Fitting a nanobody to an alanine-rich site on an oxidoreductase

An alanine-rich helix gives a binder little to grip: its methyl groups form no hydrogen bonds and leave only shallow relief. Such a helix, with neighboring loops, forms this site on an NAD(P)H-dependent oxidoreductase from Actinomycetes. All structures and binding changes here come from a computational model assessing predicted interfaces, not from measurement.

Target sequence: MTHVHVVYAHPSEQGFTREVLGAFLSGLDEAGLTYTLSDLYAMDFRSELTRAEYERESGHRTDVPVPEDIAAEHAKLAAADVWVFLYPVWWADCPARLKGWFDRVWTVGFAYKPAGVCVARKALVLCTAGYSIADLEASGATRR

Starting nanobody: EVQLVESGGGLVQAGGSLRLSCVASGIDANLNYMAWYRQPPGNERDWVATIVYDYPDYADSVKGRFTVSRDNAKNTLYLQMNSLEPEDTATYYCWDLQNEIWGQGTLVTVSS

Predicted starting complex, target first:
């Protein structure tokens, strides 16, 4: 049975991105797929890499456990056949909380040794945008 | 290179218990990112449990009945299976996420 892990990053419980999440999860249910969800704002997921976390990484200290919240994310990712990242595009990038999730979750001993078989083929990015190209060019936010 | 060998499978009556072992060997062997999977007869391999350092997680179907643990001194991962049901009948495999290595499996048969 295919199992999907969804990492969702949006602060509002209403709006288009939340509706996309709802539709996506309903689609998984209709397809008979199981899933787990990391709702980073509902979890109040801590975005900032601490000095201790940095020192663990820079020293390649795999003998030192990752923090409990990171271990929980690793377990959910490892149990899934497919990873889905669902978020709004803010300032031509992902929200800071999702960036922080990557900074803290992509550790030595986990991310640098992904199961190479299907991991890259099983990652999906779903993102939403609320600005036209004209709006972005007028604001000066467009990157070439 | 890392090798994993499962043992402890066998025939058990419903309601019974078994403890599976997975011994890791090799120069880079460790137990920091380990999982248990099972393959029921004629079916695909299903996730059972994962342990990351000291933090276990379990499939809903086994939560409360199965416990994963390890003994780092013996380089051994354990799966304690209690309140076994016929639906738990499968070949059980340990999986090393870091080295991407499967064990050979151990058969568990739960009779009604």

Numbering runs sequentially along each chain, not by an antibody scheme. Substitutions are always in the binder, and each variant is made from, and compared with, the best design so far. They come in pairs, so any explanation is an inference.

What is the predicted verdict on threonine 50 to leucine with valine 52 to tyrosine?

Result: Unfavorable, with much weaker predicted binding. In CDR2, Thr50 rests on target Ala75, and Val52 on target Ala71, His74 and Ala75. The variant has no reliable pose; larger side chains may not fit so close to the helix.

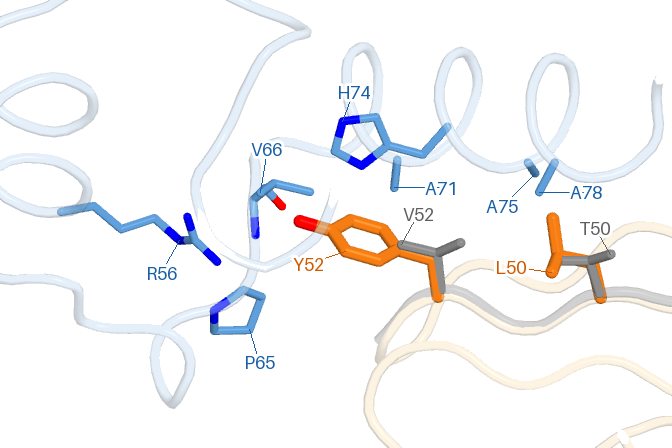
Valine 52 to tyrosine and threonine 50 to leucine with target Ala71, His74 and Ala75, showing old side chains in gray, new in orange and the target in blue. These views use one predicted model apiece and draw its polar contacts as dashes; a bond that most other predictions lack is treated as absent in the text.

Is asparagine 32 to glutamine with valine 52 to glycine expected to enhance affinity, reduce it or be neutral?

Result: Strongly affinity-reducing, in the model. Asn32 in CDR1 hydrogen-bonds to the backbone of target Thr62. The new pose is uncertain, but glutamine could overreach that partner, and glycine removes the side chain covering the helix.

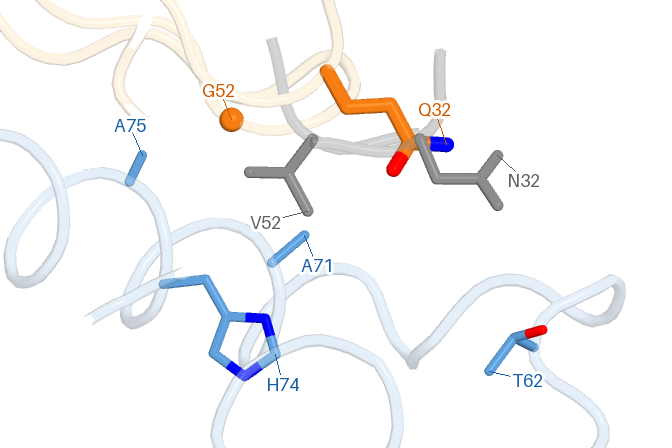
Valine 52 to glycine and asparagine 32 to glutamine with target Thr62, Ala71, His74 and Ala75.

Is asparagine 99 to tyrosine with glutamate 100 to isoleucine harmful or helpful?

Result: Harmful, apparently, to predicted binding. Neither original CDR3 residue touches the target steadily, and the variant cannot be placed with confidence, so contacts do not explain the decline.

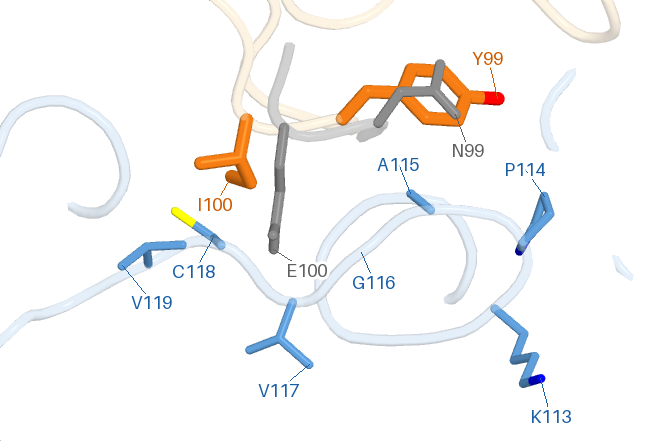
Glutamate 100 to isoleucine and asparagine 99 to tyrosine with the target stretch from Lys113 to Val119.

Does valine 52 to glutamate with tyrosine 55 to lysine cost affinity?

Result: Yes, a large loss is predicted. Both original CDR2 residues lie against target Ala71. No dependable pose emerges, perhaps because charged groups must shed water to cover a methyl group that cannot compensate them.

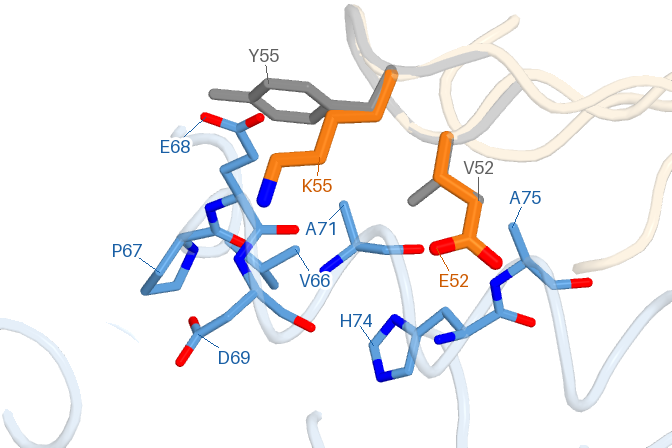
Valine 52 to glutamate and tyrosine 55 to lysine with target Glu68, Ala71, His74 and Ala75.

Does tyrosine 55 to asparagine with asparagine 99 to aspartate make the nanobody bind better?

Result: No, it is predicted to bind worse, and its placement is doubtful. Asn99 has no steady contact to lose, while a short amide at 55 probably covers target Ala71 less well than a ring.

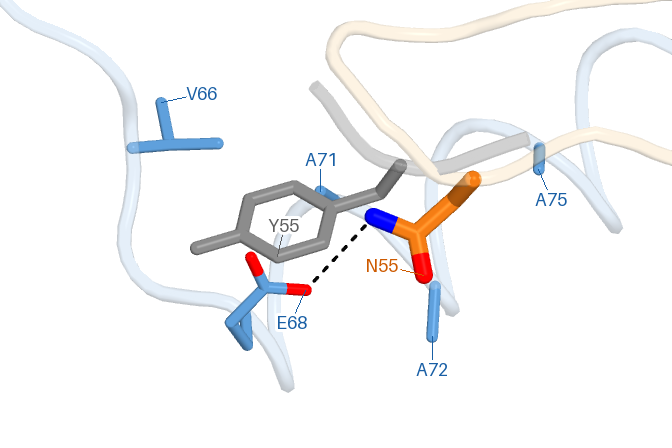
Tyrosine 55 to asparagine with target Glu68, Ala71, Ala72 and Ala75.

What is the verdict on glutamine 98 to leucine with glutamate 100 to glutamine?

Result: Favorable, with stronger predicted binding, and both substitutions are carried forward. Gln98 in CDR3 hydrogen-bonds to the backbone of target Gly109; Leu98 instead nestles against target Phe110, Gly116 and Cys118, a patch that plausibly suits a hydrocarbon. Position 100 still has no steady partner. The pose also shifts: Tyr55 reaches target Pro67, while framework Trp47 leaves target Ala79 and Val52 leaves target His74.

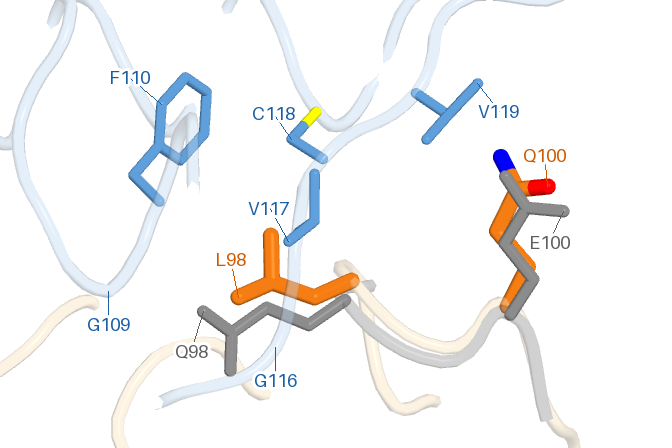
Glutamine 98 to leucine and glutamate 100 to glutamine with target Gly109, Phe110, Gly116 and Cys118.

How would you classify valine 52 to phenylalanine with aspartate 54 to glutamine?

Result: Sharply affinity-reducing, by prediction, with no trustworthy pose. Asp54 in CDR2 only grazes target Pro65, whereas Val52 sits on target Ala71 and Ala75. Phenylalanine is nonpolar too, so its bulk may be the problem.

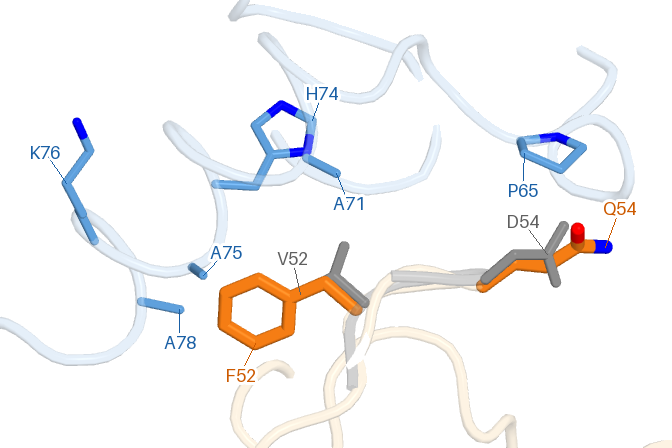
Valine 52 to phenylalanine and aspartate 54 to glutamine with target Pro65, Ala71 and Ala75.

Does asparagine 32 to isoleucine with tyrosine 53 to histidine harm or help?

Result: It appears very harmful to computed binding. Asn32 now just brushes target Thr62, but Tyr53 in CDR2 lies on target Pro65 and Val66 and hydrogen-bonds to target Arg56 and the Thr62 backbone. The pose is unresolved; the shorter histidine may not span these partners.

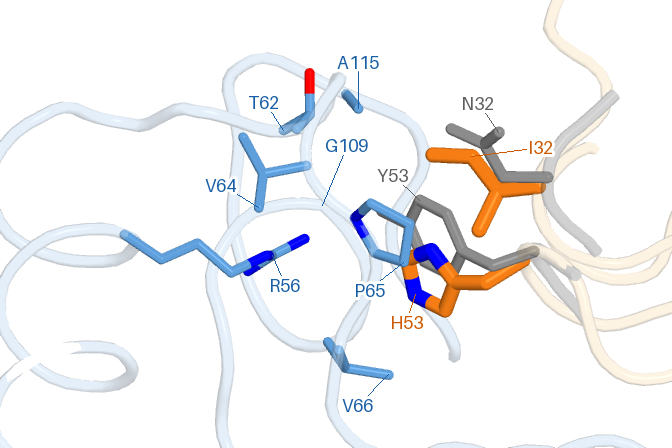
Tyrosine 53 to histidine and asparagine 32 to isoleucine with target Arg56, Thr62, Pro65 and Val66.

Is affinity lost on changing tyrosine 53 to methionine and glutamine 100 to methionine?

Result: Yes, predicted affinity falls steeply. Met53 keeps the packing on target Pro65 and Val66 but loses both hydrogen bonds, and Met100 merely skims target Arg121. Tyr55 gains a hydrogen bond to the backbone of target Val66, which seems not to make up for the missing ring and hydroxyl.

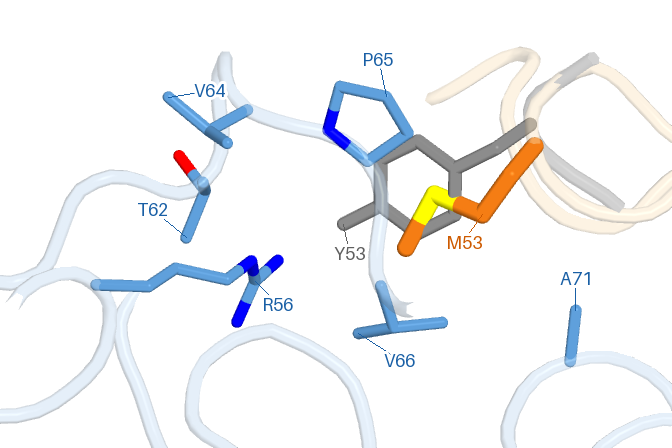
Tyrosine 53 to methionine with target Arg56, Thr62, Pro65 and Val66.

Does tyrosine 55 to asparagine with leucine 98 to threonine improve binding?

Result: No, modelled binding is far worse. Tyr55 by now covers target Pro67, Glu68 and Ala71 and hydrogen-bonds to the Glu68 backbone, while Leu98 occupies the target's Phe110 patch. No convincing pose is found; smaller, polar residues probably leave both surfaces poorly covered.

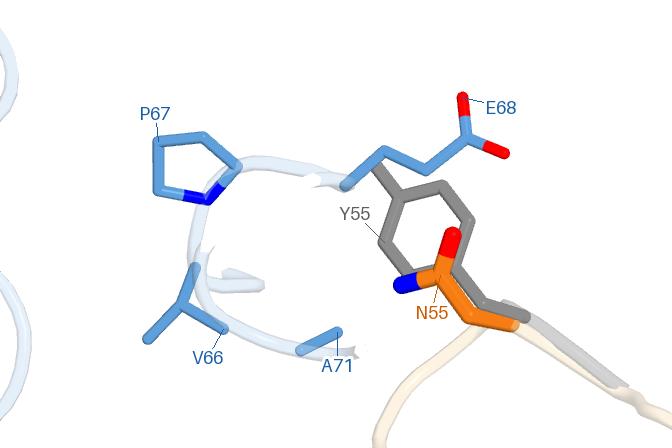
Tyrosine 55 to asparagine with target Pro67, Glu68 and Ala71.

What is the verdict on asparagine 32 to phenylalanine with leucine 97 to phenylalanine?

Result: Unfavorable, with weaker predicted binding. Phe32 trades a glancing contact with target Thr62 for packing on target Asp63, and Phe97 in CDR3 meets target Ala78 as leucine does. A nonpolar ring beside a carboxylate may be a poor match, though the contacts do not settle the cause.

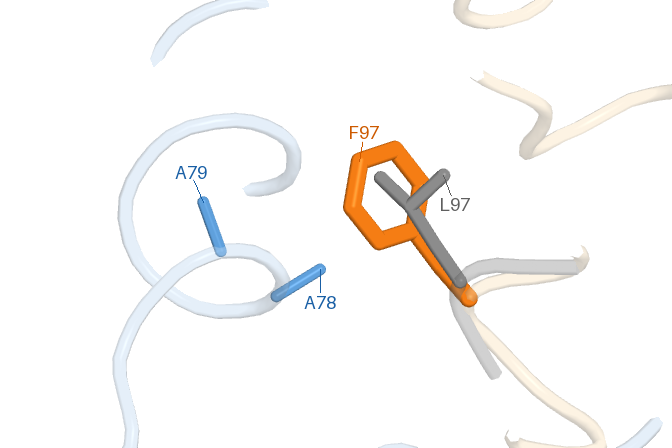
Leucine 97 to phenylalanine with target Ala78 and Ala79.

How would you classify proline 56 to isoleucine with leucine 97 to tyrosine?

Result: Affinity-enhancing, in the model, and both are retained. Position 56 in CDR2 has no steady contact before or after, while Tyr97 extends from target Ala78 to Ala79. Thr50 regains target Ala75, and Tyr55 moves from target Pro67 and Glu68 onto Ala72 and Ala75, though Leu98 loses target Phe110. Fuller coverage of the helix may explain the gain, and removing proline could help by relaxing the loop.

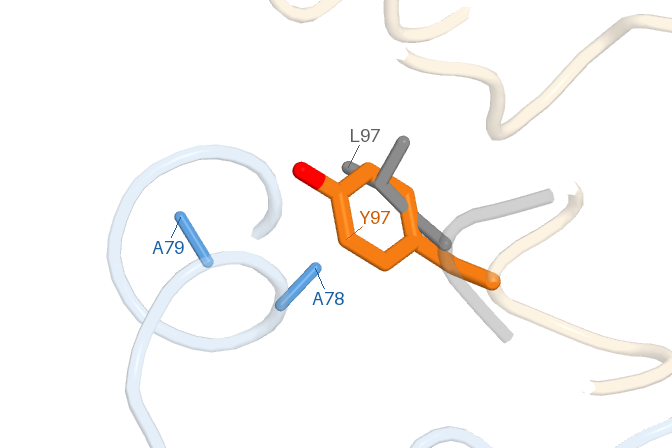
Leucine 97 to tyrosine with target Ala78 and Ala79.

Is threonine 50 to glutamate with tyrosine 97 to leucine harmful or helpful?

Result: Very harmful, apparently, to predicted binding, with no secure pose. Tyr97 covers target Ala78 and Ala79, but earlier designs accommodate leucine there. Suspicion therefore falls more on placing a charge where Thr50 meets target Ala75.

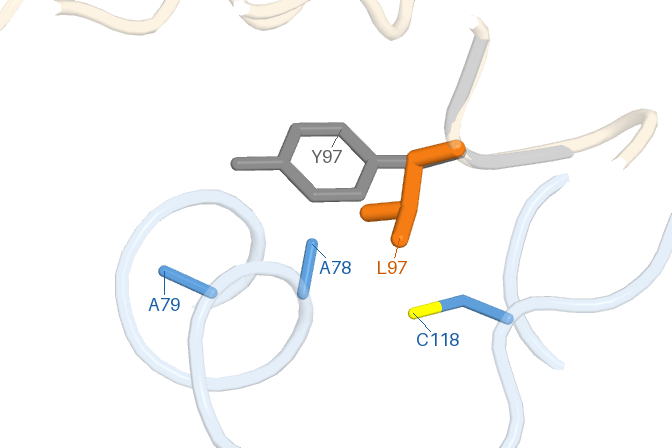
Tyrosine 97 to leucine with target Ala78, Ala79 and Cys118.

Does the variant with tyrosine 33 to glutamine and leucine 98 to glutamate lose affinity?

Result: Yes, computed affinity drops greatly. Tyr33 in CDR1 hydrogen-bonds to target His74 and packs against it and Phe110, while Leu98 touches target Gly116. The pose is uncertain, but losing a ring and adding a charge probably suit this partly aromatic surface poorly.

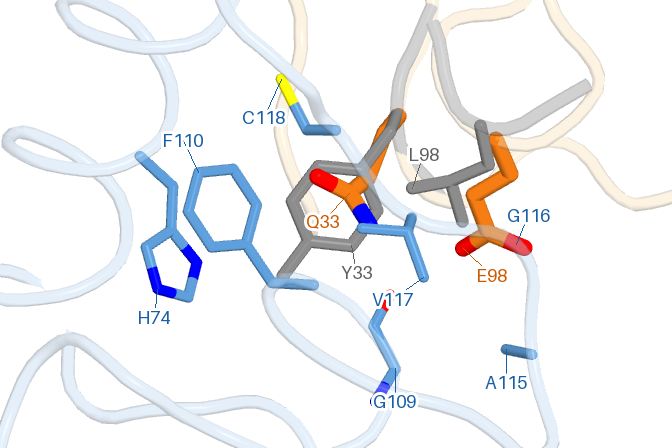
Leucine 98 to glutamate and tyrosine 33 to glutamine with target His74, Phe110 and Gly116.

Does tyrosine 33 to asparagine with tyrosine 55 to aspartate give better binding?

Result: No, binding is predicted to be much worse, without a credible pose. Short polar side chains seem unable to replace the rings lying on target His74 and Phe110 and across target Ala71, Ala72 and Ala75.

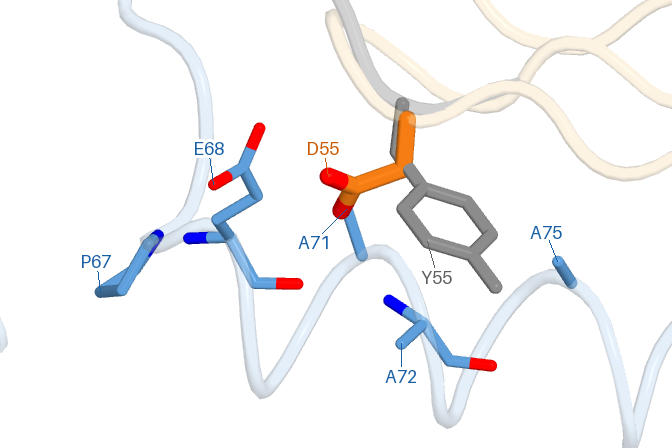
Tyrosine 55 to aspartate with target Glu68, Ala71, Ala72 and Ala75.

What is the verdict on aspartate 57 to leucine with tyrosine 97 to valine?

Result: Favorable, with stronger predicted binding, and both are kept. Asp57 in CDR2 has no steady contact, but Leu57 packs against target Ala75 and Lys76, plausibly extending the nonpolar cover. Val97 touches only target Ala78. In the framework, Trp47 picks up target His3 and Ala79, and Asp46 hydrogen-bonds to the backbone of target Met1. Leu98 leaves target Gly116, and Tyr53 loses both hydrogen bonds, so those are not essential in this arrangement.

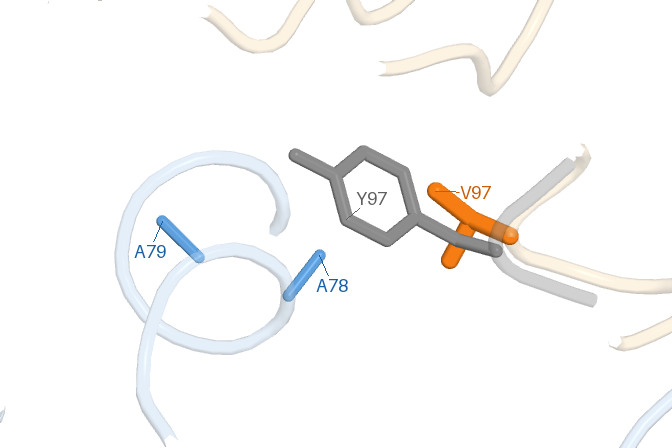
Tyrosine 97 to valine with target Ala78 and Ala79.

How would you classify threonine 50 to glutamine with glutamine 100 to isoleucine?

Result: Strongly affinity-reducing, by prediction. Gln50 spreads from target Ala75 to Ala78 and Ala79, but Val97 loses target Ala78 and Leu98 loses target Phe110. Ile100 gives up a faint contact with target Val117. The longer side chain at 50 may displace CDR3.

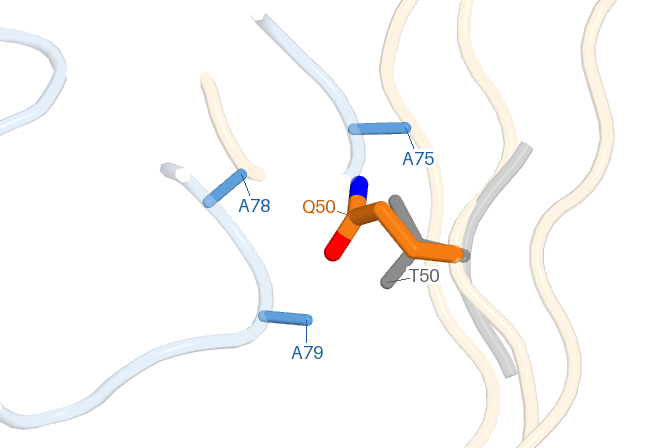
Threonine 50 to glutamine with target Ala75, Ala78 and Ala79.

The best design overall carries Ile56, Leu57, Val97, Leu98 and Gln100. It is predicted to bind far better than the starting nanobody, with a confidently modelled interface.

Final sequence: EVQLVESGGGLVQAGGSLRLSCVASGIDANLNYMAWYRQPPGNERDWVATIVYDYILYADSVKGRFTVSRDNAKNTLYLQMNSLEPEDTATYYCWDVLNQIWGQGTLVTVSS

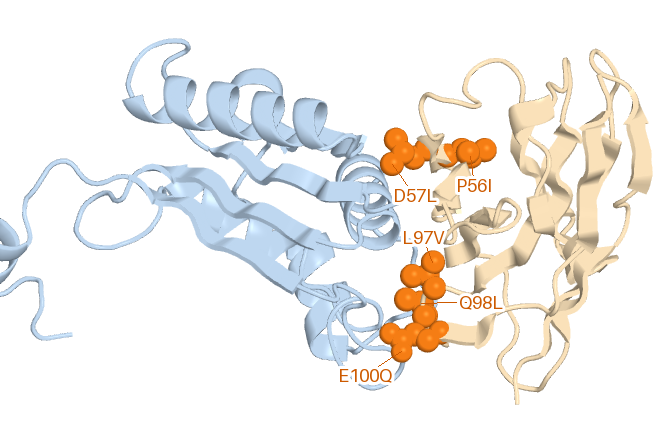
The whole final complex, with the target pale blue, the binder pale orange and side chains that differ from the start as orange spheres.

The predictions favor close, largely nonpolar coverage of the target helix from Ala71 to Ala79. Compact Thr50 and Val52 sit at the center, flanked by the binder's Tyr55, Leu57 and Trp47, with valine or tyrosine at 97 over target Ala78. They also favor Tyr33 against target His74 and Phe110, Tyr53 on target Pro65 and Val66, and leucine at 98 beside target Phe110.

With the caution that no substitution is tested alone, they argue against bulk or charge at binder positions 50 and 52, glycine at 52, replacing the tyrosines at 33, 53 and 55, and threonine or glutamate at 98.